Q: A tyrosine on a target helix, beside the strand that the binder pairs with, is this site's landmark. The target is an AsnC family transcriptional regulator from Jannaschia helgolandensis: MLDDIDRHLLRQWQADPDLTATDLAAILGLPAARVSRRIDRLRETGVLRGVHGVIDWGALGYTVEVSLRIQLDKTVPGAFDRFMDAARKVPEVTQMQTFLGRVDLRLTVIARDMGHWQTLYRDRILTLPHIAEIEALMHVANVKTDQSLPI

The starting design is a 94-residue minibinder: GRFRPIMRFRIGRISFYAEIDSPKDLLDFVRFIIDEFAYLFRGRGEEAAERLRRYLEEMERIYEEGDDDSEEELEELVEEFQEEFERLSKELSQ

How do they meet?

A: Every structure and every verdict on binding here is computed, not measured. Residues numbered above 100 are the target's, and the rest are the binder's. The binder's second strand pairs with the target's I134 to M138, while its first helix lies against M114, W117, Q118, R122 and that tyrosine, Y121. Each variant is built on the best design so far, the incumbent.

Q: Take S to D at position 15, F to L at 16 and Y to W at 39. S15 pairs with I134 and A136 and touches E135, F16 rests on Y121, A136 and M138, and Y39 grazes R122. Is predicted binding unaffected?

A: No, it drops, and no reliable pose emerges. Aspartate may repel E135, though the other mutations could share the blame.

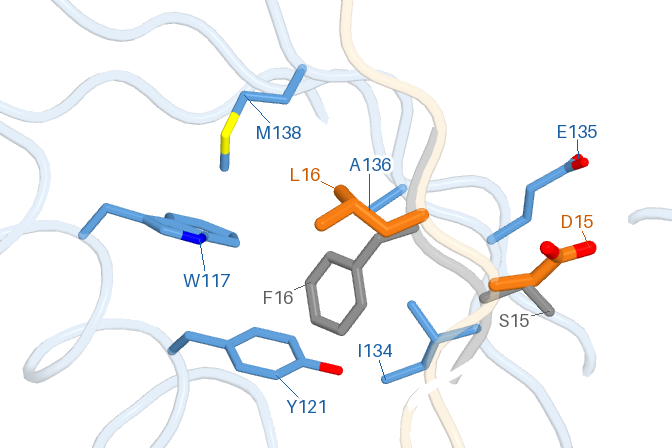
S to D at 15 and F to L at 16 near Y121 and E135, with old side chains gray, new ones orange and target residues blue. Dashes in these pictures mark polar contacts in a single prediction; the text follows the consensus of the predictions, so the two can differ.

Q: Consider R to I at position 13 and I to V at 14. R13, in a loop, makes a backbone hydrogen bond to I134, and I14 contacts Y121, L126 and I134. How would you classify the variant?

A: Strongly affinity-enhancing in the prediction, so it becomes the incumbent. I13 keeps the backbone bond and adds contact with I131 and A132, while V14 gives up only L126. The added nonpolar packing plausibly helps, but neither mutation is tested alone.

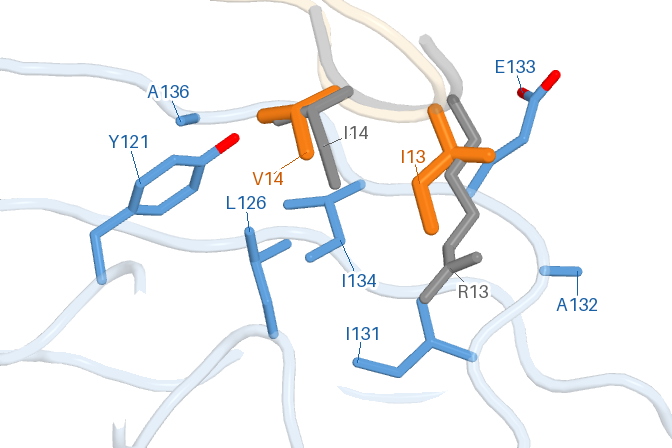
R to I at 13 and I to V at 14, with Y121, I131, A132 and I134.

Q: Now F to L at position 16 and F to W at 29, in the helix. Both rings touch M138, and F16 also meets Y121 and A136. Does this help or harm?

A: It harms predicted binding badly, leaving no trustworthy arrangement. Leucine may fit poorly, or tryptophan may crowd the space by M138.

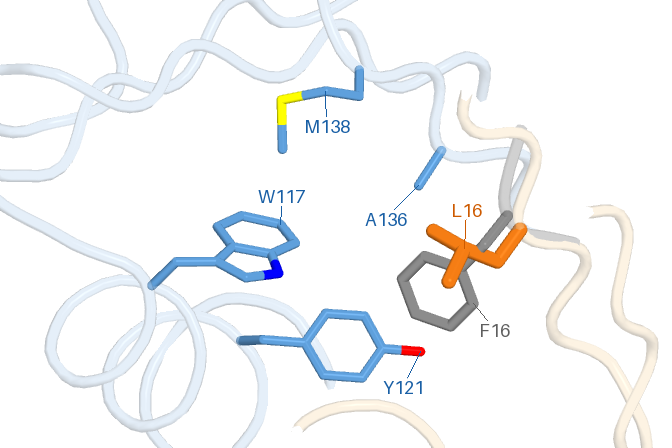
F to L at 16, with Y121, A136 and M138.

Q: Take I to A at position 13 and A to F at 18. I13 lies against I131 and A132, and A18 only brushes M138. Is this worse than the incumbent?

A: Yes, it is predicted to be worse. A13 retains only its backbone bond. F18 reaches M138, but E19 and F29 lose their hold on that residue. Both the lost packing and the intruding ring could contribute.

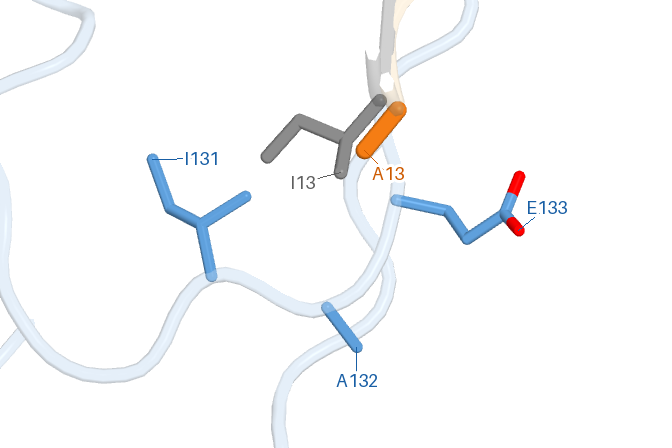
I to A at 13, beside I131 and A132.

Q: Consider E to W at position 19, D to Y at 28, F to M at 32 and Y to F at 39. E19 pairs with M138, D28 touches M114, F32 spans M114, W117, Q118 and Y121, and Y39 leans on R122. Would binding stay the same?

A: No, modelled binding falls sharply. W19 meets H139 but loses the backbone bond, Y28 scarcely reaches M114, and F39 stays on R122. M32 no longer contacts W117 or Y121, suggesting that a ring covers this aromatic patch better.

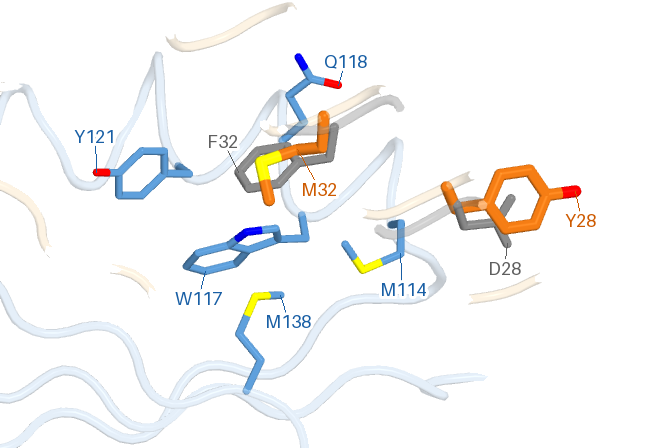
F to M at 32 and D to Y at 28, with M114, W117 and Y121.

Q: Take F to D at position 32, D to E at 35, E to W at 36 and Y to R at 39. F32 covers that patch, D35 skims Q118 and R122, and Y39 touches R122. E36 hydrogen-bonds to Q118, contacts Y121 and forms a salt bridge with R122. Enhancing, reducing or neutral?

A: Strongly affinity-reducing by prediction, with no dependable pose. Likely costs include a charge on the nonpolar patch, the lost salt bridge and an arginine near R122.

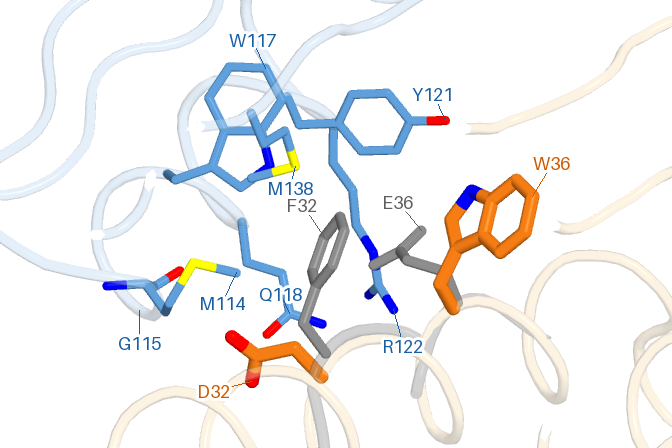
E to W at 36 and F to D at 32, overlaid on the incumbent's pose near W117, Y121 and R122.

Q: Next come S to T at position 15, A to R at 18, D to M at 21 and E to S at 36. S15 pairs with the target strand, A18 grazes M138, D21 touches A141, and E36 holds Q118, Y121 and R122. Help or harm?

A: Harm, the prediction says. T15 preserves the pairing and R18 reaches M138, but F16 and E19 lose M138 and M21 has no lasting contact. S36 keeps only Q118, probably being too short and lacking the charge for R122.

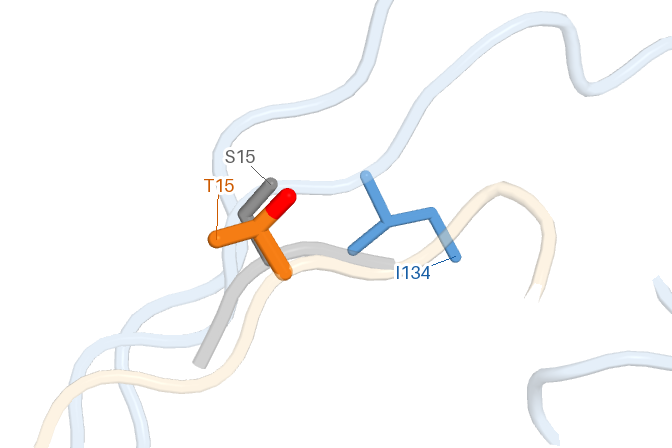
S to T at 15, beside I134.

Q: Consider R to S at position 10, I to A at 13, E to A at 19 and D to E at 21. R10 forms a salt bridge with E133, I13 touches I131 and A132, E19 pairs with M138, and D21 meets A141. Does this trail the incumbent?

A: Yes, computed binding is weaker. A19 keeps its backbone bond and E21 hydrogen-bonds to H139, but the salt bridge and the packing at 13 disappear. Both variants with A13 lose ground, hinting that a larger nonpolar side chain matters there.

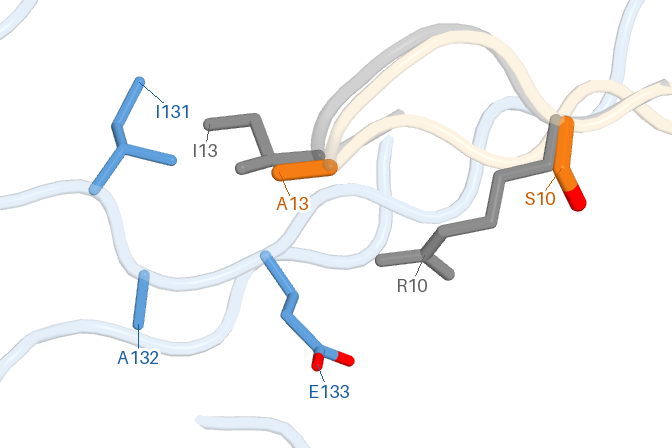
I to A at 13 and R to S at 10, with I131, A132 and E133.

Q: Take F to I at position 16 and Y to K at 17. F16 contacts Y121, A136 and M138, while Y17 touches E135 and pairs with A136 and M138. Is it true that binding is unaffected?

A: Yes, essentially unaffected in the prediction, and the incumbent stays. I16 keeps only M138, while K17 preserves the pairing and touches L137. Apparently neither ring is indispensable here.

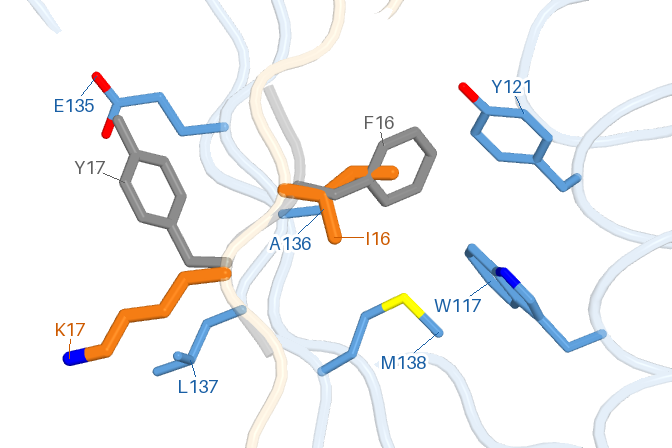
Y to K at 17 and F to I at 16, with Y121, E135, L137 and M138.

Q: Now Y to F at position 17, A to V at 18, D to A at 28 and E to K at 76. Y17 lies by E135, A18 grazes M138, D28 touches M114, and E76 has no stable target contact. Which class is this?

A: Predicted neutral, so nothing carries forward. F17 adds L137, V18 settles against M138, A28 keeps M114, F29 gains it, and K76 stays uninvolved. The extra contacts bring no clear benefit.

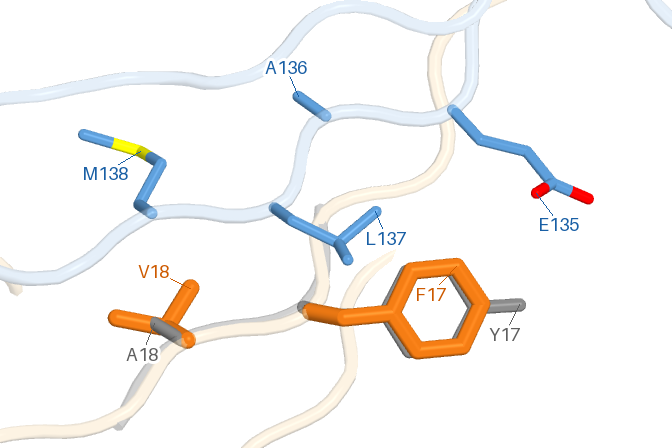
Y to F at 17 and A to V at 18, with E135, L137 and M138.

Q: Consider V to M at position 14, E to K at 36 and Y to K at 39. V14 sits against Y121 and I134, and the other two engage R122. Plainly, does it help or harm?

A: It greatly harms modelled binding, and no convincing pose remains. Lysines replacing the partners of R122 probably repel it, though M14 may also fit badly.

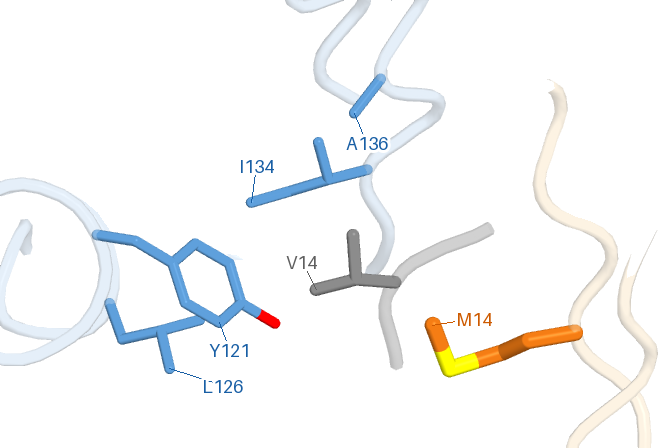
V to M at 14, overlaid on the incumbent's pose near Y121, L126 and I134.

Q: Take S to R at position 15, A to V at 18, K to Q at 24 and D to A at 25. S15 pairs with I134 and A136, A18 grazes M138, K24 has no persistent contact, and D25 touches V140. Is this worse than the incumbent?

A: No, it is predicted to be better and takes over. R15 adds a salt bridge with E135, although R10 loses E133. V18 contacts M138, Q24 brushes N142, and A25 stays on V140. E19 now touches H139 and pairs with V140, which I20 also contacts. Charge matching and longer strand pairing may both contribute.

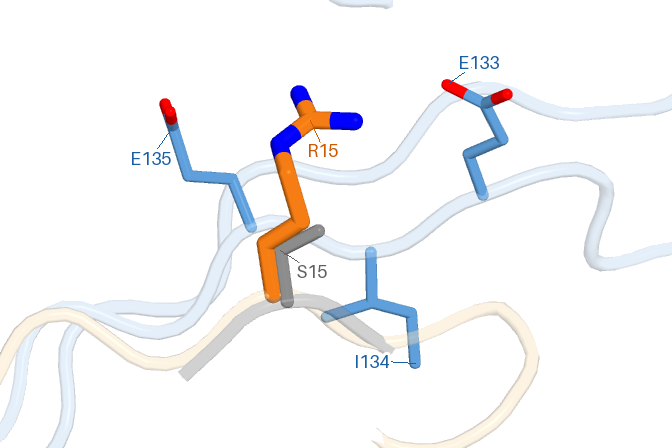
S to R at 15, with E133, I134 and E135.

Q: Next are I to L at position 13, R to V at 15, F to M at 16 and E to W at 36. I13 touches I131, F16 meets Y121, A136 and M138, and R15 and E36 form salt bridges with E135 and R122. Would binding be unchanged?

A: No, predicted binding drops steeply, without a credible pose. Removing both salt bridges is a plausible cause, though no mutation is isolated.

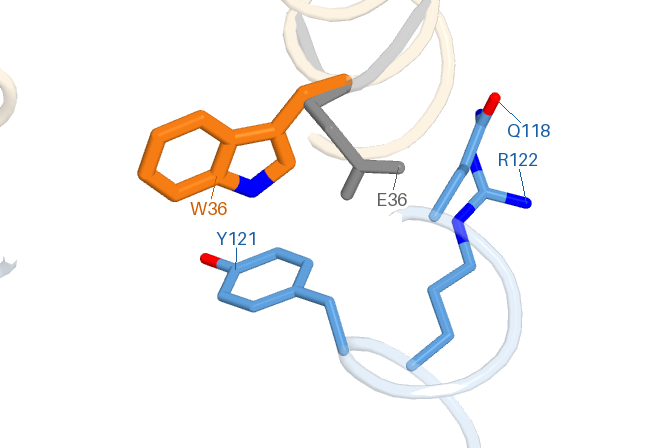
E to W at 36, overlaid on the incumbent's pose near Q118, Y121 and R122.

Q: Consider I to V at position 20, D to A at 28 and L to A at 92. I20 touches V140, D28 touches M114, and L92 has no regular target contact. How does this classify?

A: Affinity-enhancing by prediction, making it the incumbent. V20 and A28 keep their partners, A92 stays uninvolved, and D21 trades H139 for a hydrogen bond to the backbone of N142. Alanine may suit nonpolar M114, but A28 also appears in a neutral variant, so the contacts leave the gain largely unexplained.

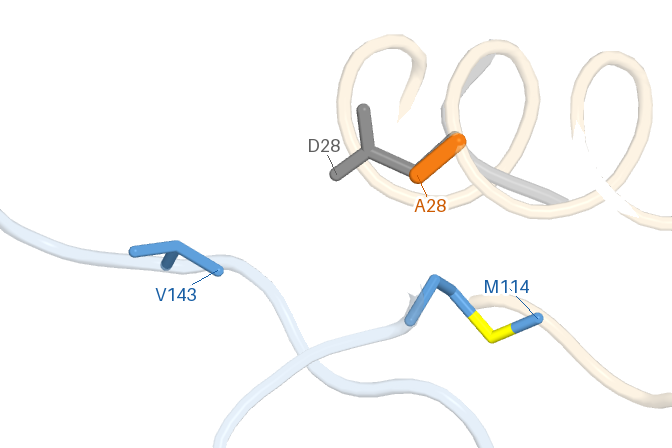
D to A at 28, with M114 and V143.

Q: Take F to I at position 16, S to H at 22 and F to V at 29. F16 touches Y121 and A136, S22 meets N142, and F29 contacts M114 and M138. Helpful or harmful?

A: Harmful, as modelled. I16 shifts to M138, H22 stays on N142, and V29 swaps M138 for V140, which V20 loses. New contacts from Y17 to L137 and D35 to Q118 do not compensate. Since I16 is tolerated in an earlier variant, shrinking F29 or both rings together may be the problem.

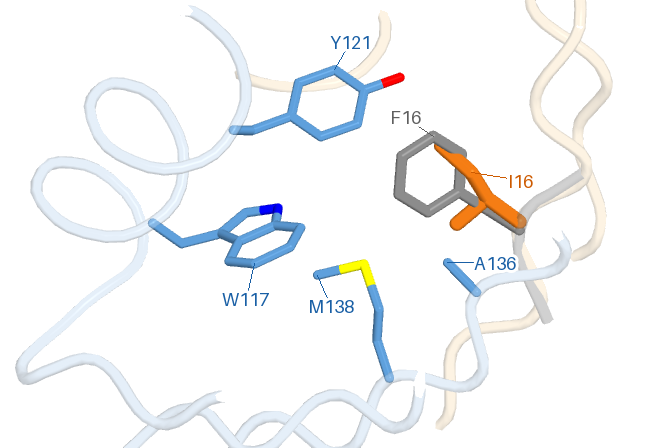
F to I at 16, with Y121, A136 and M138.

Q: Now Q to L at position 24, F to Y at 32 and E to W at 36. Q24 grazes N142, F32 covers the aromatic patch, and E36 engages Y121 and R122. Is this worse than the incumbent?

A: Yes, far worse in the prediction, with no well-defined pose. Tryptophan cannot form the salt bridge, and tyrosine may bury a hydroxyl awkwardly. Every variant with W36 fares this badly, though each carries other mutations.

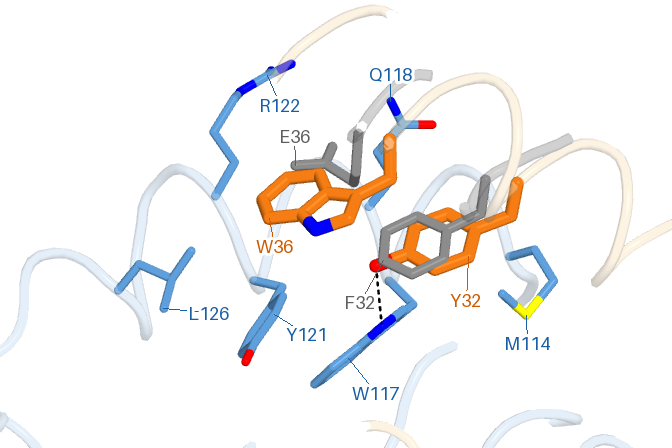
F to Y at 32 and E to W at 36, with W117, Y121 and R122.

Q: Which design is best overall?

A: The one carrying I13, V14, R15, V18, V20, Q24, A25, A28 and A92. It is predicted to bind far better than the start, with a confidently modelled interface: GRFRPIMRFRIGIVRFYVEVDSPQALLAFVRFIIDEFAYLFRGRGEEAAERLRRYLEEMERIYEEGDDDSEEELEELVEEFQEEFERLSKEASQ

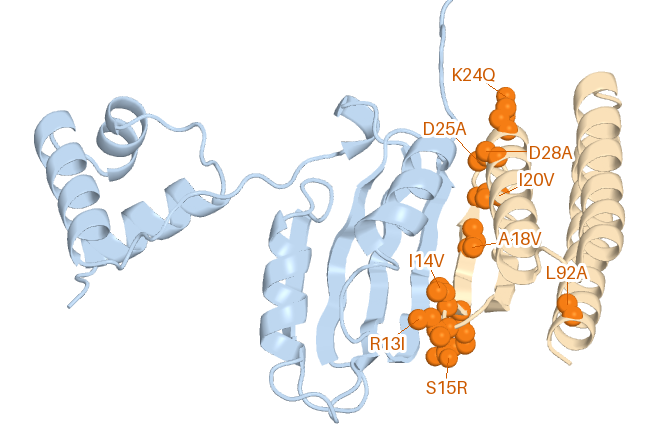
The final complex, with the target pale blue, the binder pale orange and side chains that differ from the start as orange spheres.

Q: What does this target want from a binder?

A: The predictions favor a strand, roughly positions 13 to 21, whose backbone pairs with I134, A136, M138 and V140. Along it they favor isoleucine at 13 against I131, arginine at 15 between E133 and E135, and compact nonpolar residues at 14, 18 and 20. Position 17 tolerates varied side chains, and 16 can accept isoleucine as well as phenylalanine.

On the helix they favor phenylalanine at 29 against M114 and M138, phenylalanine at 32 over W117 and Y121, and glutamate at 36 facing R122. Alanine suffices at 25 and 28.

They disfavor alanine at 13, an acid at 15, bulk at 18, replacing F32 or E36, and positive charge near R122. Because the mutations all come in groups, each single-position preference remains an inference.